The target is a thioredoxin domain-containing protein from Candidatus Lokiarchaeota.

Target sequence: MVKEITEDELDEYIKTKKIVIADFSAVWCGPCKTLGKILEEKVVPKLENRDDIALVKIDIDKNRGIAEGLQIMSVPTMMFFYKGQRIVFQGENGQNEDRIVGFSPNIDQVIFSLIEQLEKTPEED

Starting binder: QEPVRIANPAMLVKLREVARRLAAEFEDLSDEELFEEVAREYIRLKGGKVDYEAFAEYQKARVLRIIRRVRRRRRRRRQ

The predicted pose of the binder on its target:
């Protein structure tokens, strides 16, 4: 089950877990519910034995401080942390990106692609 | 630092899907020629909002690695 946490708990997970996957959400958000079902059905079971990875949900209405500080402008939005640091992606045109905005029906593949990249050396195929 | 950069994982999922499909369709193209087809199709799927020259500058090496991996797997199946 994807645990709903507070902003203080998120700070603690970032400090203590190797990988933190943060799903910013709201109760009024239909696509967030659909995304949550995909996470429960396809991601959570595959992470069951990974106590070094946290998959968590943060309600932006209950946690306005962090939502404002990270400039979460829409839900769902997913952000990622590795060994205490926010993960930054290279986008299609070389831009720095630090989040995935909006509903993705393939979020499970996206999450596992991210984990794969973090656990491979830079020179792996 | 560029050698250790992580790619947008949603982009990678889509690029792998496109590369697998087009490698099956265009078996006779060189890796470089197949890159051109993969890039064109990916950009088409993104609604044309991705600039080809910037995409090629930043993603070509990564897409070529994907293509080579896909083609190695196809060759093993033919042995």
């Amino acid at each position: 089950m994807v645990k709903e946490i507070t902003e203080d708990e998120l700070d603690e997970y970032i400090k203590t877990k190797k990988i933190v996957i943060a799903d910013f959400s709201a109760v009024w958000c239909g696509p967030c519910k659909t995304l949550g079902k995909i996470l429960e059905e396809k991601v959570v079971p595959k992470l069951e034995n990974r106590d070094d990875i946290a998959l968590v949900k943060i309600d932006i209405d209950k946690n306005r401080g962090i939502a404002e500080g990270l400039q979460i402008m829409s839900v769902p939005t997913m952000m990622f942390f590795y060994k205490g640091q926010r993960i930054v992606f290279q986008g299609e045109n070389g831009q720095n990106e630090d989040r995935i905005v909006g509903f993705s029906p393939n979020i499970d593949q996206v999450i596992f692609s991210l984990i794969e990249q973090l656990e491979k050396t830079p020179e792996e195929d | 630092q560029e050698p250790v950069r992580i790619a947008n994982p949603a982009m990678l999922v889509k690029l792998r899907e496109v590369a697998r499909r087009l490698a099956a369709e265009f078996e006779d193209l060189s890796d470089e020629e197949l890159f051109e087809e993969v890039a064109r199709e990916y950009i088409r799927l993104k609604g044309g909002k991705v600039d080809y020259e910037a995409f090629a500058e930043y993603q070509k090496a990564r897409v070529l690695r994907i293509i080579r991996r896909v083609r190695r797997r196809r060759r093993r199946r033919r042995q």

Every structure here is modelled, and every verdict rests on a prediction of the interface rather than on measured affinity.

## Mutant 1: positions 11 and 42

Met11→Arg in helix 1 and Tyr42→Asn in helix 2 give a mutant that underperforms the starting design in silico by a wide margin. Both original residues pack against the target's Glu92, and Tyr42 also hydrogen-bonds to it. The mutant cannot be placed reliably on the target. Asparagine may be too short to replace tyrosine, though either mutation could be responsible. The starting design remains the incumbent.

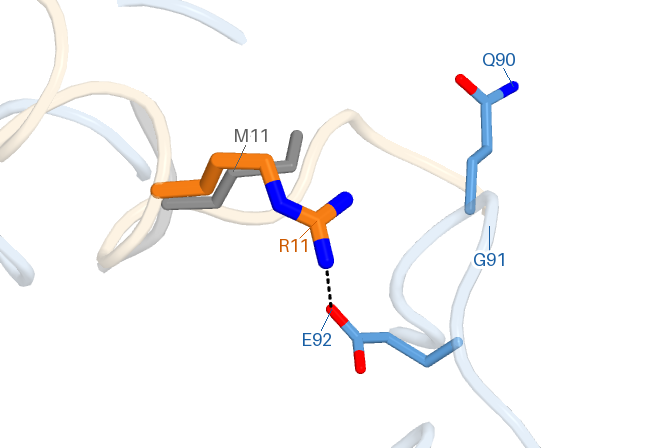
Met11→Arg near target Gln90, Gly91 and Glu92, with the old side chain gray, the new one orange and target residues blue. In every panel, a dashed line is a polar contact in that particular model; a bond that most other predictions lack is treated as absent in the text.

## Mutant 2: positions 46, 54 and 74

With Lys46→Arg in helix 2, and Ala54→Lys and Arg74→Leu in helix 3, the mutant outperforms in silico and becomes the incumbent. Arg46 keeps the salt bridge to target Glu92 and adds packing, plausibly through its broad guanidinium group. Lys54 rests on target Asn93 as alanine did, while the backbone of binder Lys49 gains a hydrogen bond to that asparagine. Position 74 makes no lasting contact in either form. The gain belongs to the set.

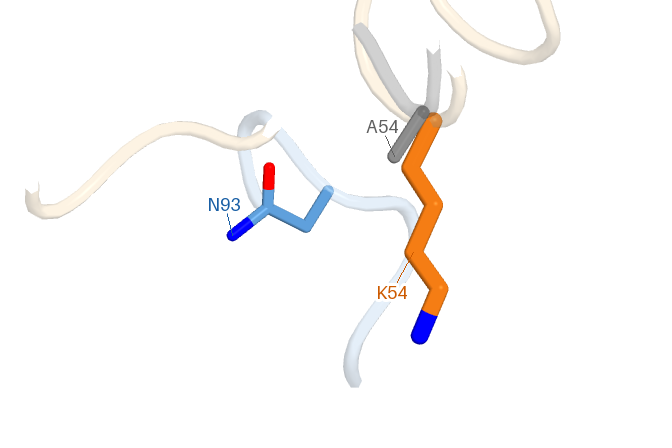
Ala54→Lys beside target Asn93.

## Mutant 3: positions 6, 46 and 49

Ile6→Thr and Lys49→Ile, both in loops, join Arg46→Ile, and the result heavily underperforms in silico. No dependable complex emerges. In the incumbent, Ile6 packs against target Ile87, Phe89, Leu114 and Gln117, a largely hydrophobic patch that a smaller, polar threonine may suit poorly. Isoleucine at 46 also cannot form the salt bridge to target Glu92.

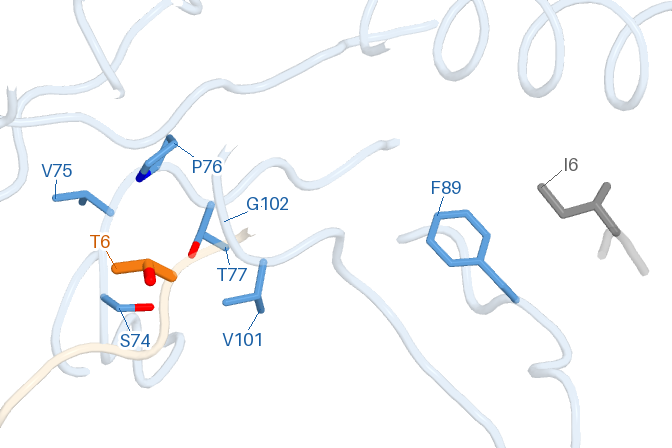
Ile6→Thr overlaid on the earlier pose, with target residues including Val75, Pro76, Phe89 and Val101.

## Mutant 4: positions 42, 59 and 65

Combining Tyr42→Leu with Gln59→Arg and Arg65→Phe in helix 3 also underperforms badly in silico, leaving the binder's placement uncertain. Leucine lacks the hydroxyl that Tyr42 offers target Glu92. Gln59 hydrogen-bonds to the backbone of target Gly91, a job for which arginine may be too long. Arg65 only grazes target Glu124 and Asp125, so it is the least obvious suspect.

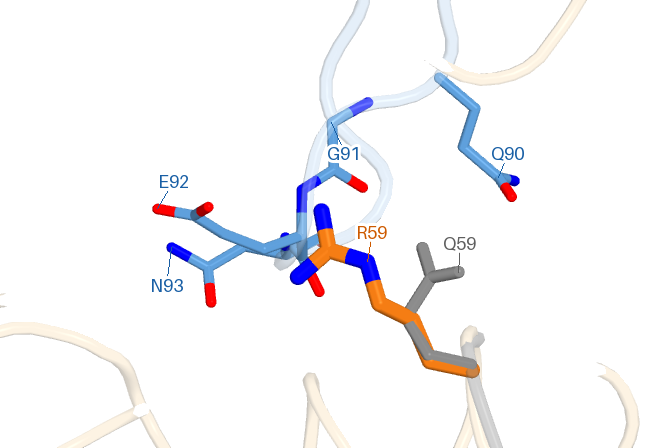
Gln59→Arg overlaid on the earlier pose, near target Gln90 through Asn93.

## Mutant 5: positions 4 and 59

Val4→Gly in the N-terminal loop, paired with Gln59→His, outperforms in silico, and both mutations enter the incumbent. His59 preserves the hydrogen bond to target Gly91 and the packing on Glu92, and adds packing on Gln90. Its ring may supply a flat surface along with the polar group. Gly4 gives up valine's contact with target Tyr82. Nearby, binder Ile6 leaves target Ile87 and Leu114, while binder Pro9 reaches target Ile100. The loop seems to resettle, so histidine cannot take sole credit.

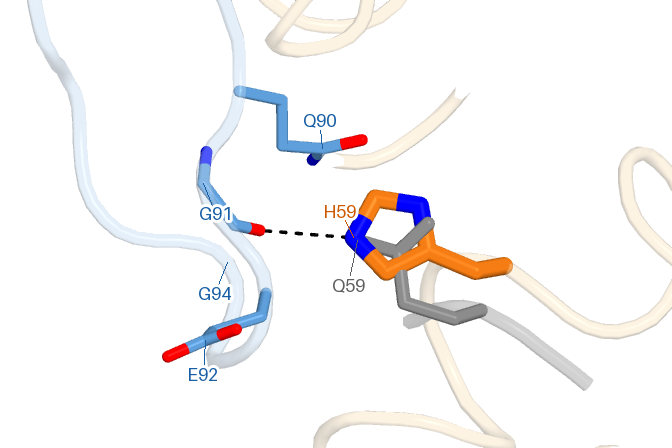
Gln59→His with target Gln90, Gly91, Glu92 and Gly94.

## Mutant 6: positions 5, 9 and 54

The mutant carrying Arg5→Tyr in the N-terminal loop, Pro9→Tyr in helix 1 and Lys54→Arg underperforms severely in silico. It yields no trustworthy pose. Pro9 nestles among target Phe89, Ile100, Val110, Ser113 and Leu114, where a tyrosine probably fits poorly. Arg5 and Lys54 have narrower roles, touching target Thr121 and Asn93 respectively.

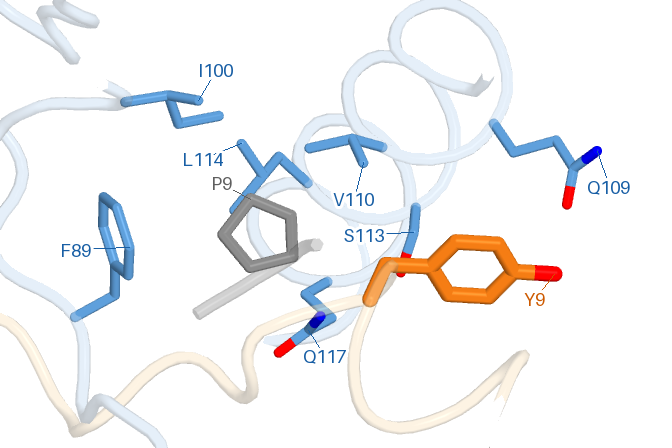
Pro9→Tyr amid target Phe89, Ile100, Val110, Ser113 and Leu114.

## Mutant 7: positions 4, 7 and 59

Gly4→Val and Ala7→Pro in the N-terminal loop, together with His59→Asn, greatly underperform in silico. Val4 recovers target Tyr82, and Pro7 keeps a backbone hydrogen bond to target Gln117. Asn59, however, bonds to the backbone of target Glu92 instead of Gly91 and loses histidine's packing. Binder Tyr58 and Arg62 both release target Gln90, and Pro9 loses Ile100. New hydrogen bonds from the binder's loop to target Val88 and Asn96 apparently do not compensate.

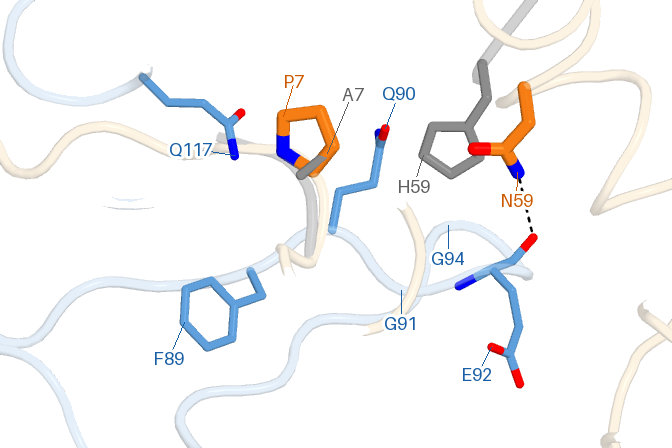
His59→Asn and Ala7→Pro with target Phe89 through Glu92, Gly94 and Gln117.

## Mutant 8: positions 1, 46 and 58

In silico, Gln1→Tyr at the N-terminus, Arg46→His and Tyr58→Gln in helix 3 together underperform by a long way. The model finds no convincing arrangement. Histidine is short and mostly neutral, so it is probably a poor partner for target Glu92. Glutamine removes the ring that lies across target Gln90, Asn93 and Gly94. Gln1's contacts with target Tyr82 and Gln85 may also be disturbed.

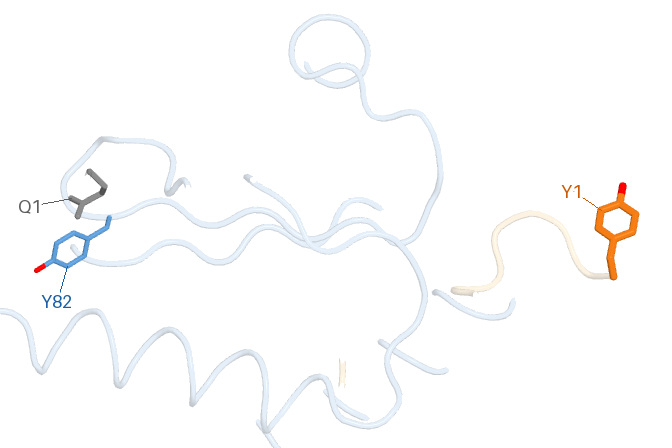
Gln1→Tyr overlaid on the earlier pose, beside target Tyr82.

## Mutant 9: positions 7 and 8

Ala7→Pro with its loop neighbor Asn8→His underperforms in silico. His8 retains asparagine's hydrogen bonds to target Gln90 and Glu97, and adds packing on Glu97 and Ile100. Yet Pro7 now touches target Gln117 without a hydrogen bond, Ile6 loses that glutamine, and Pro9 loses target Ile100 and Ser113. A local gain may come at the cost of seating the surrounding residues.

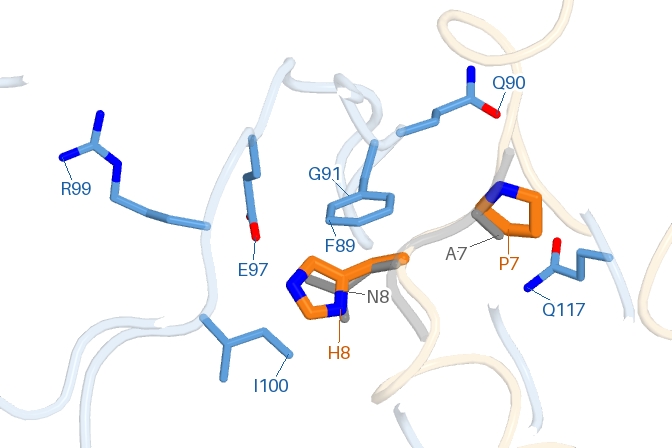
Asn8→His and Ala7→Pro near target Phe89, Gln90, Glu97, Ile100 and Gln117.

## Mutant 10: positions 42, 50 and 58

Tyr42→Phe, the loop mutation Val50→Ala and Tyr58→Arg produce a mutant that underperforms in silico. Phe42 and Ala50 still pack on target Glu92, but the hydrogen bond disappears with tyrosine's hydroxyl. Arg58 touches only Gly94 of the target, and His59 loses target Gln90. Both tyrosines look useful, although their contributions cannot be separated here.

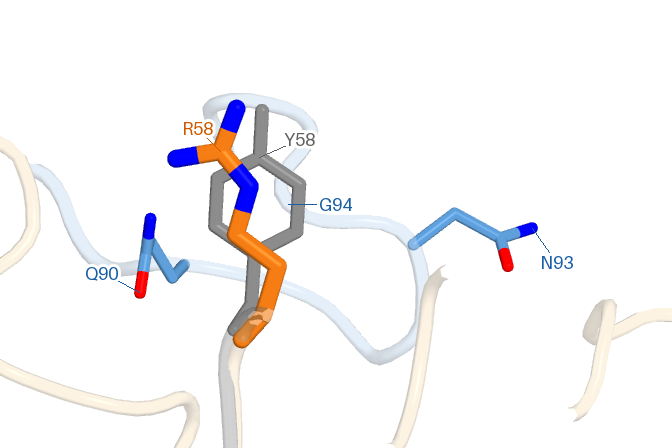
Tyr58→Arg with target Gln90, Asn93 and Gly94.

## Mutant 11: positions 16, 50 and 55

A mutant with Arg16→Val in helix 1, Val50→Glu and Phe55→Leu in helix 3 underperforms in silico. Valine loses Arg16's hydrogen bond to target Ser113. Leu55 still packs on target Glu92, but Glu50 brings a negative charge close to it, and repulsion is likely. Hydrogen bonds from Tyr42 to target Glu92 and from Lys49 to target Asn93 vanish, although the N-terminal loop gains bonds elsewhere.

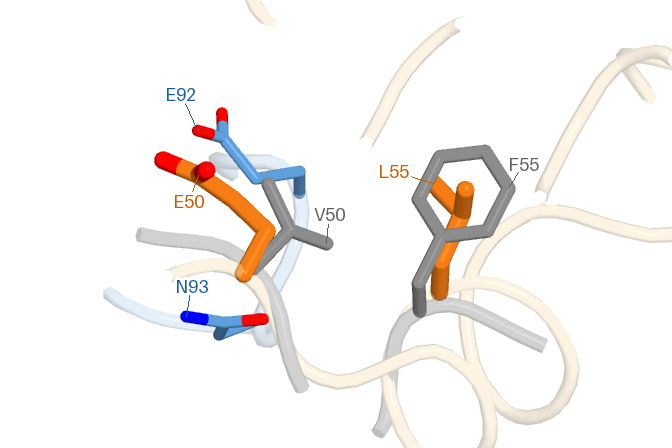
Val50→Glu and Phe55→Leu beside target Glu92 and Asn93.

## Mutant 12: positions 2, 54 and 62

Glu2→Gln near the N-terminus, with Lys54→Arg and Arg62→Leu in helix 3, matches the incumbent in silico and is not adopted. Gln2 gains a hydrogen bond to target Gln85, and binder Pro3 picks up target Tyr82 and Leu118. Leu62 forfeits the hydrogen bond to target Gln90, so gains and losses may cancel. Arg54 packs on target Asn93 like lysine, suggesting that it was not the main problem in mutant 6.

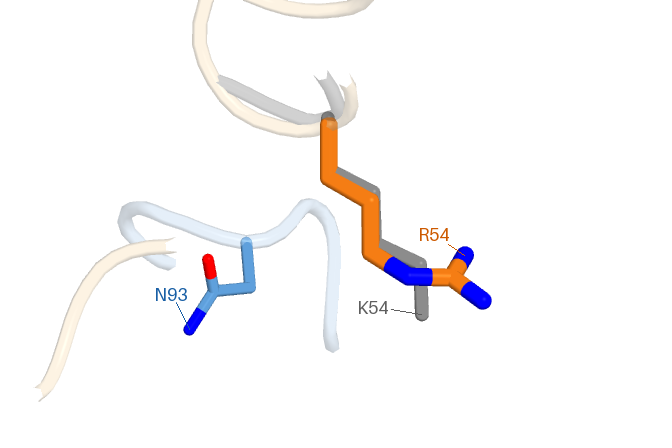
Lys54→Arg next to target Asn93.

## Mutant 13: positions 9 and 62

Pro9→His plus Arg62→His underperforms drastically in silico, with no credible docking. Because mutant 12 tolerates losing Arg62's bond to target Gln90, suspicion falls mainly on position 9. There, a larger, polar ring probably suits the hydrophobic pocket around target Phe89 and Val110 poorly.

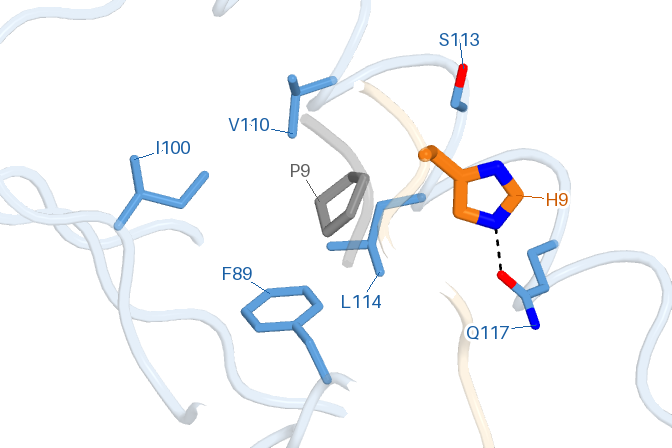
Pro9→His among target Phe89, Ile100, Val110, Ser113, Leu114 and Gln117.

## Mutant 14: positions 49 and 51

Lys49→Arg and Asp51→Glu, in the loop between helices 2 and 3, perform on a par with the incumbent in silico, so it stays. Both positions still hydrogen-bond to target Asn93 through their backbones, which may explain the tolerance. Glu51 adds packing on that asparagine, while binder Phe55 loses contact with target Glu92.

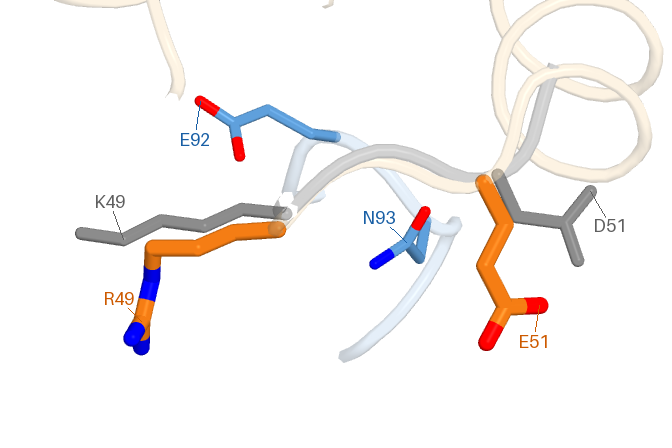
Lys49→Arg and Asp51→Glu near target Glu92 and Asn93.

## Mutant 15: positions 5 and 51

The loop mutations Arg5→Ser and Asp51→Tyr leave performance in silico essentially unchanged and are not kept. Ser5 loses target Thr121 and merely brushes Gln117. Tyr51 keeps the backbone bond to target Asn93 and packs against it, while Phe55 again slips off target Glu92. Position 51 seems to accept quite different side chains.

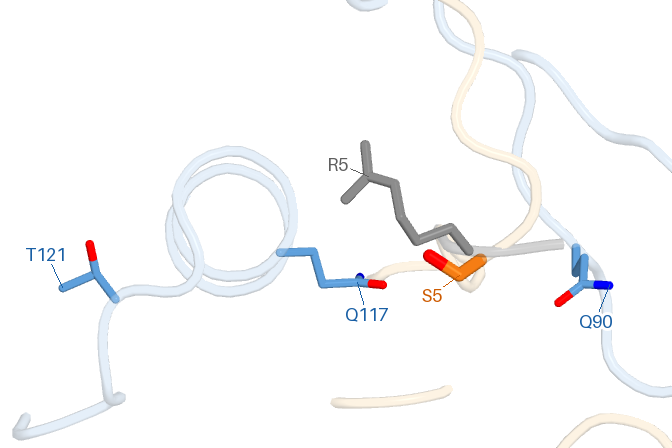
Arg5→Ser with target Gln90, Gln117 and Thr121.

## Mutant 16: positions 9 and 55

With Pro9→Ala and Phe55→Lys, the mutant underperforms markedly in silico and has no reliable pose. Alanine is small, so crowding cannot explain every setback at position 9. Proline's particular shape and its rigid backbone at the start of helix 1 may both matter. Lysine could in principle pair with target Glu92, but it removes the aromatic ring packed there and may share the blame.

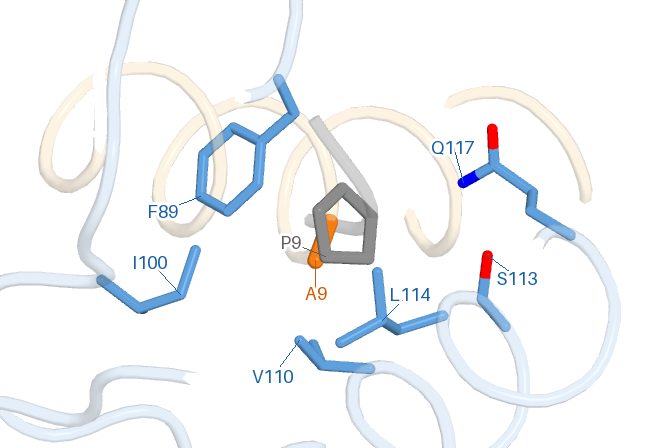
Pro9→Ala overlaid on the earlier pose, among target Phe89, Ile100, Val110, Ser113, Leu114 and Gln117.

## Mutant 17: positions 2, 7 and 8

Glu2→Arg, Ala7→Ser and Asn8→Trp, all in the N-terminal loop, strongly underperform in silico. Position 2 stays out of steady contact, and Ser7 preserves the backbone bond to target Gln117. Trp8 keeps the backbone pairing with target Gln90 and packs on Phe89 and Glu97, but loses the hydrogen bond to Glu97. As with His8, Pro9 loses target Ile100 and Ser113, hinting that bulk at position 8 unseats it. Phe55 also loses target Glu92.

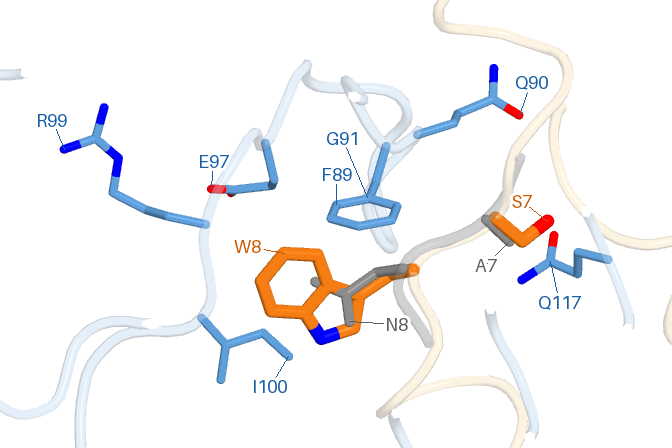
Asn8→Trp and Ala7→Ser near target Phe89, Gln90, Glu97, Ile100 and Gln117.

## The design and its target

Mutant 5 is the best design overall, carrying Val4→Gly, Lys46→Arg, Ala54→Lys, Gln59→His and Arg74→Leu. It far outperforms the starting binder in silico, and its interface is predicted with confidence.

Final binder: QEPGRIANPAMLVKLREVARRLAAEFEDLSDEELFEEVAREYIRLRGGKVDYEKFAEYHKARVLRIIRRVRRRLRRRRQ

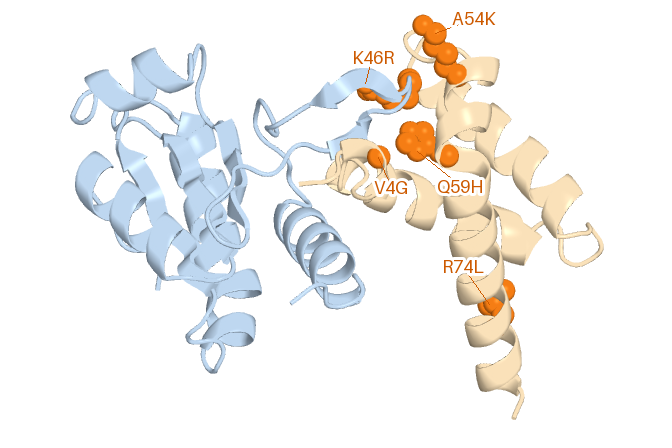
The final complex, with the target pale blue, the binder pale orange and side chains that differ from the start as orange spheres.

The predictions favor two main areas of contact, though the roles of individual residues are inferred from combined mutations. In the first, binder Ile6 and Asn8 pair with the backbone of target Gln90, while Pro9 fills the pocket by target Phe89, Ile100, Val110 and Leu114. This area appears to want a hydrophobic side chain at 6, a compact hydrogen-bonding one at 8 and proline at 9.

In the second, the binder surrounds target Gln90 through Gly94, especially Glu92. The favored residues are tyrosine at 42 for its hydroxyl, arginine at 46 for charge and packing, an aromatic ring at 58, and histidine at 59 to bond with Gly91. Nonpolar side chains at 11, 50 and 55 complete the packing. Positions 5, 49, 51 and 54 tolerate at least some substitutions.

The predictions argue against replacing Pro9, enlarging Asn8, placing proline at 7, removing the polar partners of target Glu92 or putting an acidic side chain at 50 beside it.